The target is a Nudix hydrolase domain-containing protein from Pseudomonadota.

Target sequence: MASSTPESAVPAARPRVAVAAVVMRGTQVLLVGSCRSGVEGYWGFPGGKLEFGETLFQAAERELLEETGVEAVAREVLTAVDVLVGGAVRPRAHFVLIATLCDYLSGEPVAADDAESAGWFPFERLDSLPLHPDVSAIVELARQRSS

Starting binder sequence: PTLLQRIGNAAAAAADAAPDPRLRRAIRRVRDAARNEDPDVLAVYDDVLDVVREGLAHDNDGEDGGFIDRRMFRALGFLDYLMQQLREERRRQQ

Folding the sequences together gives this model.
């Protein structure tokens, strides 16, 4: 038996803030993935938890550098999405993901220990990739804001 | 591969990413249920979700190695995605 604690006695889970860095270079977007040799997964934006005392922009830039080695300047918040683990009816984890548009400065992506893969993907290739939900919509929003 | 085979493989990967032993064990039960084509695999996954909820409720979001880090978050996200597809598939068959 995994747990004897009644469900109502467990403290209420709280939403947590995470940030994503949307970085474009030419006609390509930077993605990281859980897709490693022999393991199926999907691609999404670099990112991670917002730490106490950071602004959203600082978190995006920090996570981007840590995860990929890419340097960029966060410029604007594109959107926020809810990530509801376990589905919308009875979620067991809730992250508010703040997607930020970042202007590329330098660096070539090298996946850190926390990410299995990282790379630049042409926009036209996105339809053929296994993507985290919302990635395509957020890339489209980013492209509109950059035109 | 079949949806259950994909779930089994995704659960194996998520278990390898799980830093917490209780979470890791719960995810391995999903892996085994999927690979055995256990009709109760969705109920087994509910145990994973309960462990996640409890772990996050007690987690102070400690630097590095919190209850769910980036790698675990992505692996769990993909497993959850496949489990929602299984739920939808079974609903259509009713």
């Amino acid at each position: 038996m995994a747990s004897s604690t009644p469900e109502s006695a467990v403290p209420a889970a709280r939403p947590r803030v995470a940030v994503a860095a949307v970085v474009m270079r030419g006609t390509q977007v930077l993605l990281v993935g859980s897709c490693r040799s022999g393991v199926e997964g999907y691609w999404g934006f670099p990112g991670g938890k917002l730490e106490f005392g950071e602004t959203l922009f600082q978190a995006a830039e920090r996570e981007l550098l840590e995860e990929t080695g890419v340097e960029a300047v966060a410029r604007e918040v594109l959107t926020a999405v809810d990530v509801l683990v376990g589905g919308a009816v009875r979620p067991r984890a809730h992250f508010v993901l703040i997607a930020t548009l970042c202007d590329y400065l330098s660096g070539e992506p090298v996946a850190a220990d926390d990410a299995e893969s990282a790379g630049w993907f042409p926009f036209e290739r996105l339809d053929s990739l296994p993507l985290h939900p919302d990635v395509s919509a957020i890339v489209e929003l980013a492209r509109q804001r950059s035109s | 591969p079949t949806l259950l085979q994909r779930i089994g493989n995704a659960a194996a990967a998520a278990a390898d990413a799980a830093p917490d032993p209780r979470l890791r064990r719960a995810i391995r039960r999903v892996r085994d249920a999927a690979r055995n084509e256990d009709p109760d695999v969705l109920a087994v996954y509910d145990d994973v979700l309960d462990v996640v909820r409890e772990g996050l409720a007690h987690d102070n979001d400690g630097e590095d190695g919190g209850f769910i880090d980036r790698r675990m978050f992505r692996a769990l996200g993909f497993l959850d995605y496949l489990m929602q597809q299984l739920r939808e598939e079974r609903r259509r068959q009713q």

All structures and outcomes here are computed predictions, not measurements.

Which way does predicted binding move when the starting binder, our first parent sequence, receives L49W, D50Y, R53K and F73M?

Result: Sharply downward. In the binder's third helix, Tyr50 gives up a salt bridge to target Arg92, Lys53 leaves target Val10 and Arg92, and bulky Trp49 trades target Gly86 for Ala93. In the fourth helix, Met73 loses target Val83. No single edit can be blamed.

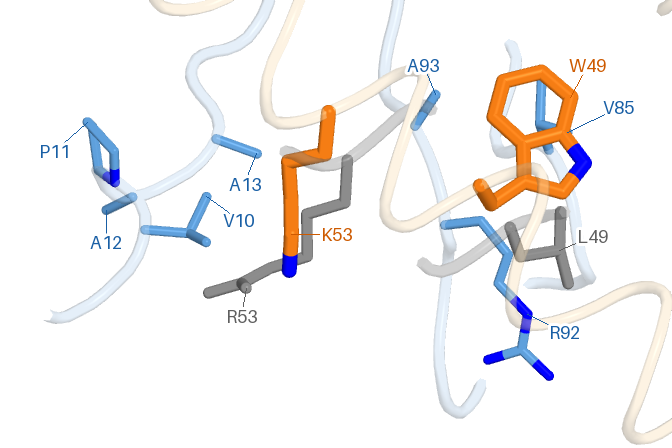
L49W and R53K near target Val10, Val85 and Arg92, with old side chains gray, new ones orange and target residues blue. In every panel, a dashed line is a polar contact in that particular model; a bond that most other predictions lack is treated as absent in the text.

Would ordering E54Q, F73S, G77N and F78D give you a better binder?

Result: No, a much worse one is predicted. Small, polar Ser73 hardly reaches the target's Val83 and Phe95 patch, and Gln54 leaves target Val10. Binder positions 77 and 78 lose their backbone hydrogen bonds to target Tyr42. Asp78 gains one to target His132, which probably cannot repay the lost aromatic packing.

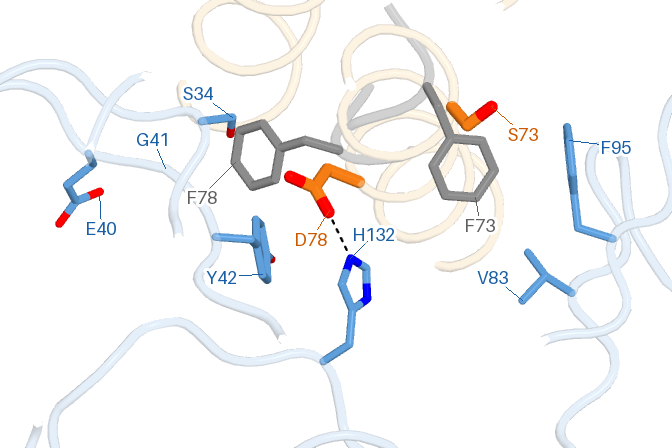
F78D and F73S with target Tyr42, Val83, Phe95 and His132.

Does predicted binding rise after D50V and R53Y?

Result: No, it stays flat. Val50 cannot form the salt bridge to target Arg92, but Tyr53 lies against that arginine and target Ala13. The bridge seems dispensable, at least in this pairing. The parent sequence stays.

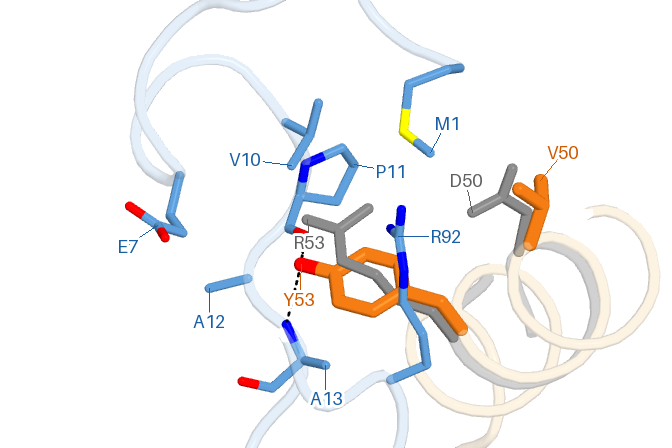
R53Y and D50V near target Val10, Ala13 and Arg92.

Do L49M and D50S hurt the binder?

Result: Yes, predicted binding suffers badly. Met49 keeps leucine's partners, and Ser50 hydrogen-bonds to target Arg92. However, binder Phe73 and Leu76 lose target Val83 and Val85. Flexible methionine may support this hydrophobic cluster less well than leucine.

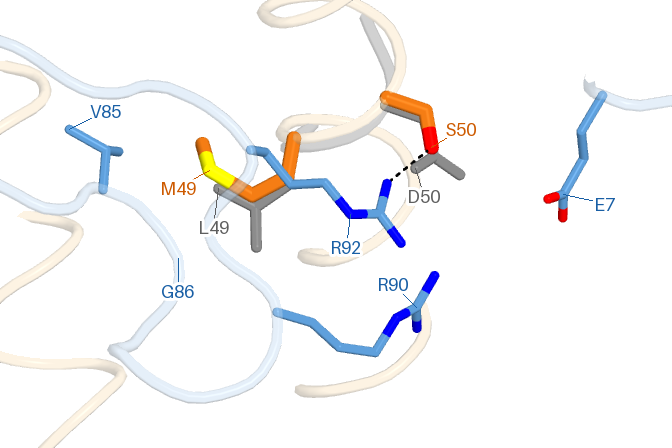
L49M and D50S near target Val85, Gly86 and Arg92.

Where does predicted binding go with I68M, R71P, L76V and F78H?

Result: Downward. In the binder's loop, Met68 loses a backbone hydrogen bond to target Lys49. Pro71 forfeits a salt bridge to target Glu116 and may strain the fourth helix. Shorter Val76 only grazes target Val85, and His78 keeps Tyr42 but loses target Glu40 and Gly41.

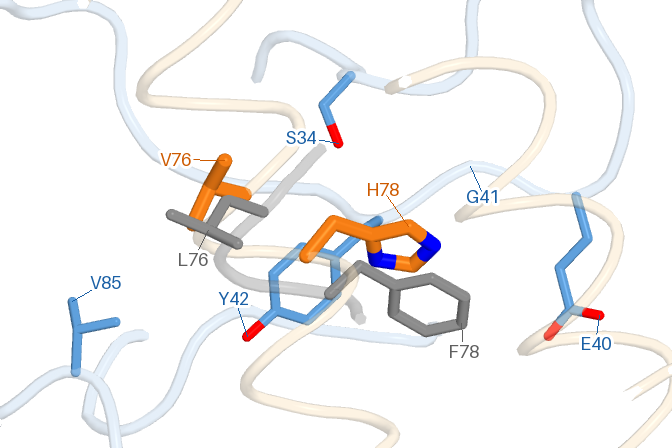
F78H and L76V with target Glu40, Gly41, Tyr42 and Val85.

Is a mutant with V52D, R53V, E54T and L76D a better one to order?

Result: No, it is predicted to be far worse. It cannot be placed reliably on the target, so its contacts are unknown. Binder Leu76 used to cover target Val85, and Arg53 and Glu54 touched target Val10. Replacing hydrophobic Val52 and Leu76 with charged aspartates could disturb both fold and interface.

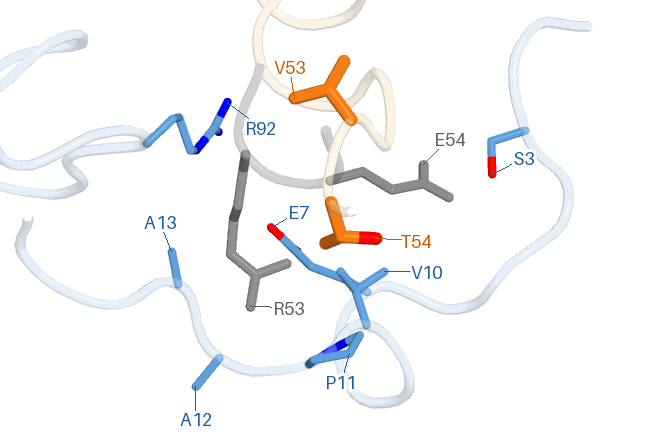
R53V and E54T, overlaid on the earlier pose, near target Val10 and Arg92.

Is there a predicted rise in binding after L49A and D61E?

Result: No, it falls steeply. Ala49 is too short to reach target Val85 and Gly86, and binder Phe73 and Leu76 again lose their valine partners. Glu61 keeps its charge but loses the salt bridges to target Arg16 and Lys49, suggesting that length matters in this loop.

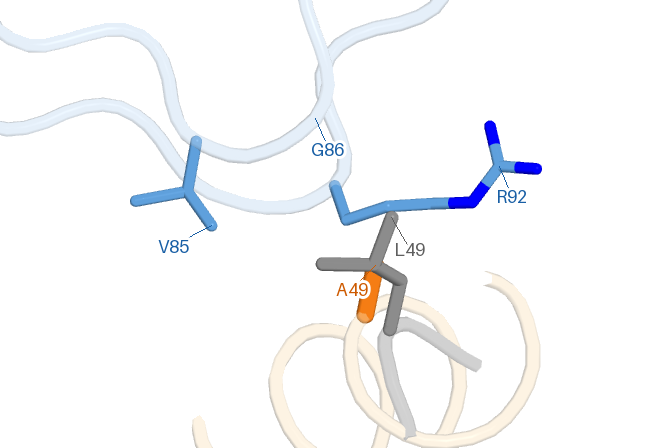
L49A with target Val85, Gly86 and Arg92.

Do R22I, R70Q, R71Y and D80K harm binding?

Result: Yes, the predicted harm is large, and no dependable binding arrangement emerges. In the parent sequence, Arg70 pairs with target Glu63, Glu66, Glu67 and Asp114, and Arg71 with target Glu116. Removing positive charge from this acidic site is a plausible cause, though binder Asp80, which hydrogen-bonded to target Gly86, is also gone.

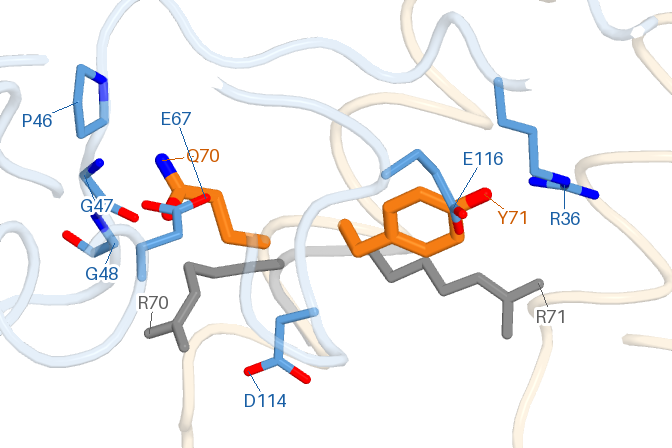
R70Q and R71Y, overlaid on the earlier pose, near target Glu67, Asp114 and Glu116.

In which direction do R74K and F78L move predicted binding?

Result: Nowhere; it stays flat. Lys74 preserves the salt bridge to target Glu67, while its hydrogen bond moves from the backbone of target Phe45 to Gly47. Leu78 rests against target Tyr42 and His132. Keeping one position positive and the other hydrophobic appears sufficient. Neither edit is kept.

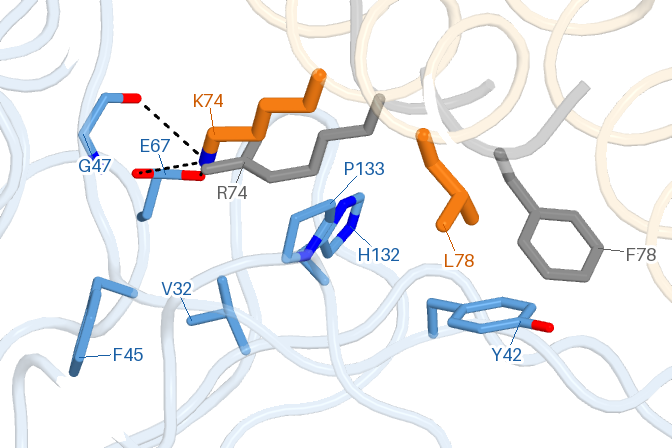
R74K and F78L with target Tyr42, Gly47, Glu67 and His132.

Would you get a better binder by ordering L56P and D80S?

Result: No, a far weaker one is expected. Binder Leu56 nestled among target Arg16, Ala93 and Phe95, with a backbone hydrogen bond to Arg16. Pro56 holds none of these and may distort the third helix. Ser80 lets go of target Val85 and Gly86, and the binder settles in a different position.

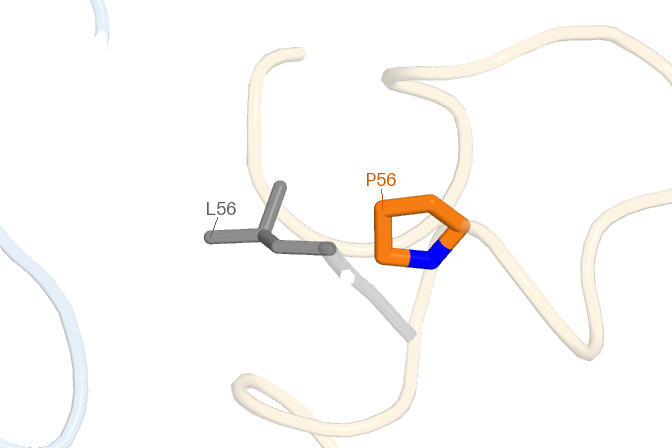
L56P with the old binder overlaid on the new pose, and no target residue near enough to draw.

Does modelled binding rise after D46T, A57V, F73L and F78K?

Result: No, it falls. Leu73 keeps target Phe95 but misses Val83, so hydrophobicity alone may not be enough there. Lys78 retains only Tyr42 of its former target partners. Val57 moves from target Pro11 to Ala12 and Ala13, while position 46 remains marginal.

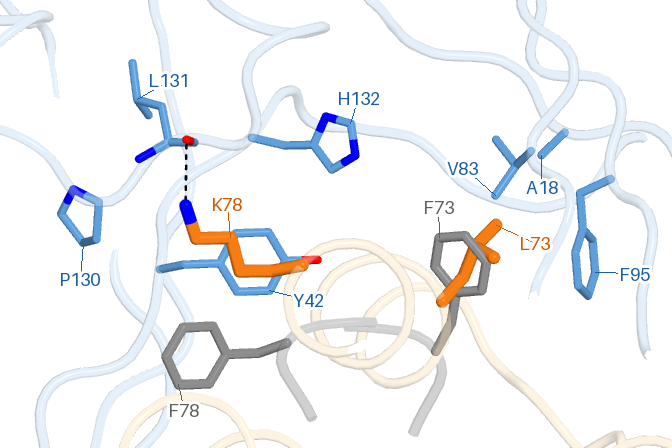
F78K and F73L with target Tyr42, Val83 and Phe95.

Do L49I and D59N hurt?

Result: Yes, predicted binding drops greatly. Ile49, branched nearer the backbone than leucine, loses target Gly86, and binder Phe73 loses target Val83. Asn59 removes a negative charge near target Lys49, whose salt bridge with binder Asp61 also disappears. Either change in shape or charge could be responsible.

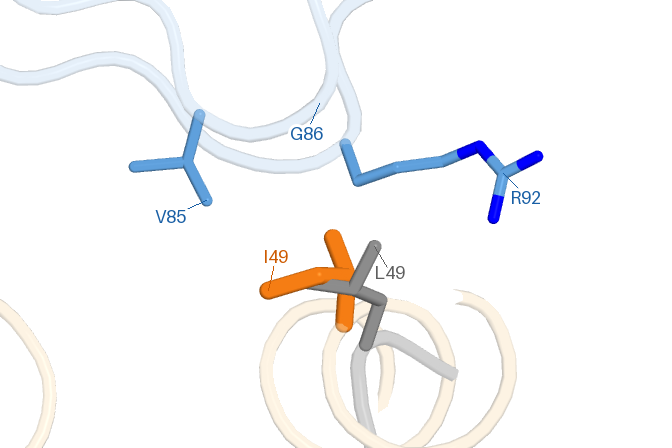
L49I with target Val85, Gly86 and Arg92.

Which way do V51I and Y81F take predicted binding?

Result: Upward. Binder Tyr81 had no lasting partner, whereas Phe81, lacking the hydroxyl, lies against target His132 and Pro133. A nonpolar ring plausibly suits those ring-shaped residues. Position 51 stays off the interface, though Ile51 could help indirectly. Both edits enter the parent sequence.

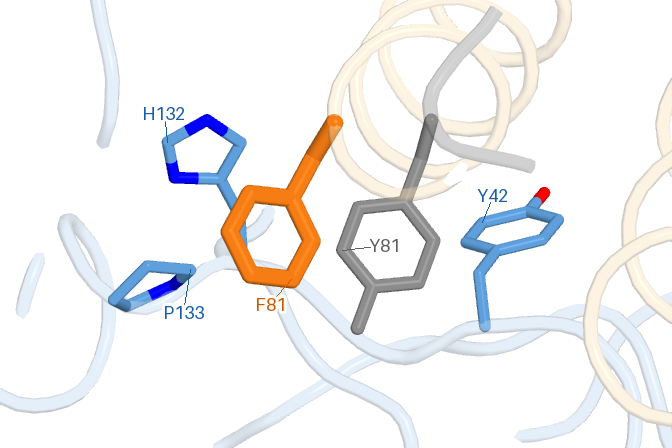
Y81F with target Tyr42, His132 and Pro133.

Would ordering N9A, Y45H, A57G and F73Y improve on this parent sequence?

Result: No, the mutant is predicted to be much worse. Tyr73 keeps target Phe95 but loses Val83 and Leu97, perhaps because its hydroxyl suits that greasy patch poorly. Gly57 only brushes target Pro11, and Ala9 and His45 shed faint contacts. Binder Leu49 and Leu76 also leave target Val85, and new salt bridges do not compensate.

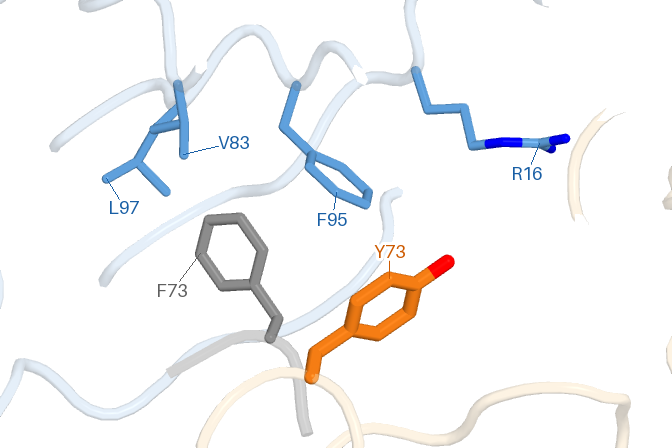
F73Y with target Val83, Phe95 and Leu97.

Is binding expected to rise after D16A, H58S, A75L and D80N?

Result: No, it falls a long way. Ser58 loses target Pro11, and Leu75 loses the contact that small alanine made with target Tyr42. Asn80 no longer hydrogen-bonds to the backbone of target Gly86. The binder sits differently, with its Leu49 off target Val85, so the damage may reflect the whole fit.

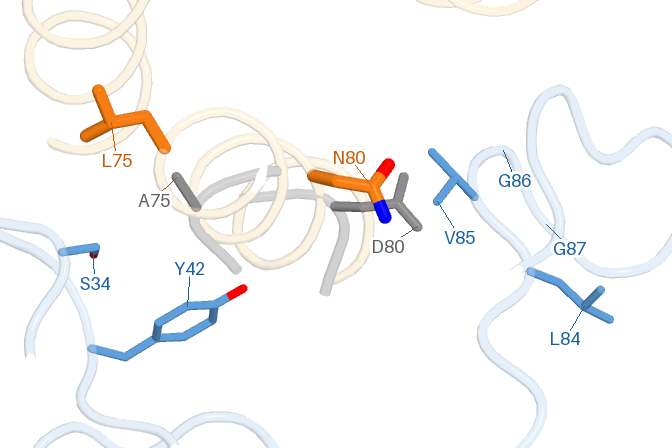
D80N and A75L with target Tyr42, Val85 and Gly86.

Do A12D, P19K, R22E and L79F hurt binding?

Result: No, they are predicted to help. Asp12, in the binder's first helix, forms a salt bridge with target Arg36, where alanine offered nothing. Binder Arg71 gains a hydrogen bond to target Tyr42, and binder Gln84 meets target Gly86. The other edited residues make no lasting target contact, so the bridge is a likely but unproven explanation. All four edits join the parent sequence.

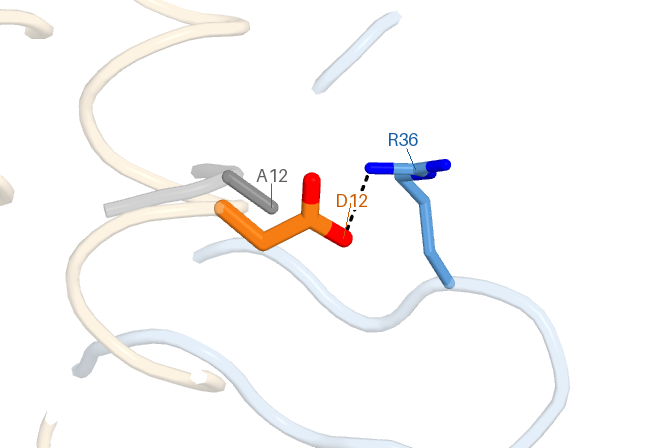
A12D with target Arg36.

Where do L56F and Q84G send predicted binding?

Result: Nowhere; it holds level. Phe56 keeps leucine's target neighbours and adds Ala13, Arg14 and His94, but loses the backbone hydrogen bond to Arg16. Gly84 gives up target Gly86 and Gly87. Gains and losses may cancel, and the parent sequence stays.

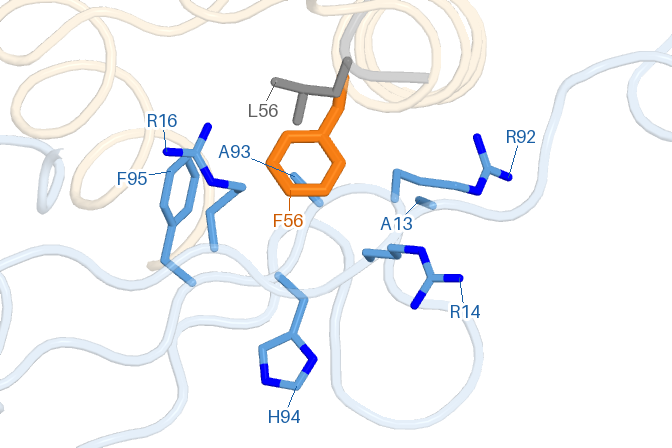
L56F with target Arg16, Ala93, His94 and Phe95.

The best design carries A12D, P19K, R22E, V51I, L79F and Y81F. It is predicted to bind far better than the starting binder, with a confidently modelled interface.

Final sequence: PTLLQRIGNAADAAADAAKDPELRRAIRRVRDAARNEDPDVLAVYDDVLDIVREGLAHDNDGEDGGFIDRRMFRALGFFDFLMQQLREERRRQQ

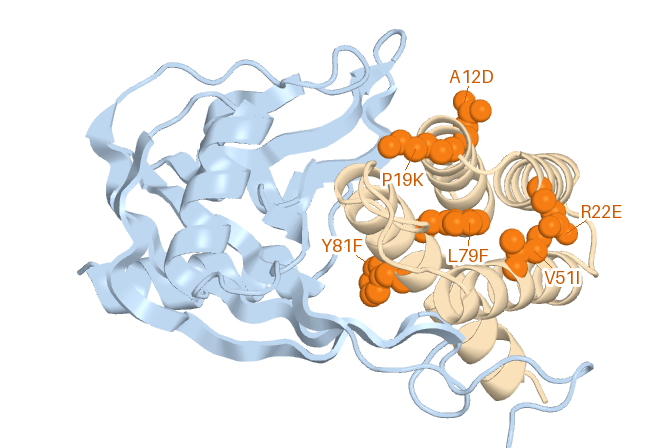
The final complex, with the target pale blue, the binder pale orange and side chains changed from the start as orange spheres.

The predictions favor a closely fitted hydrophobic centre: binder Leu49 and Leu76 against target Val85, and binder Phe73 against target Val83, Phe95 and Leu97. Every mutant altering these positions fares worse, even with similar side chains, although each carries other edits too. Binder positions 56 and 78 accept leucine or phenylalanine, while Phe81 covers target His132 and Pro133.

Around this centre, the predictions favor complementary charge. Binder Arg70, Arg71 and a positive residue at 74 face the target's acidic site, including Glu63, Glu66, Glu67 and Glu116. Binder Asp59 and Asp61 pair with target Lys49, binder Asp12 and Asp16 pair with target Arg36, and binder Asp80 hydrogen-bonds to the backbone of target Gly86. The salt bridge from binder Asp50 looks more negotiable. The changes to avoid, by these predictions, are prolines in the contacting helices, polar replacements for the hydrophobic anchors and loss of positive charge facing the acidic site.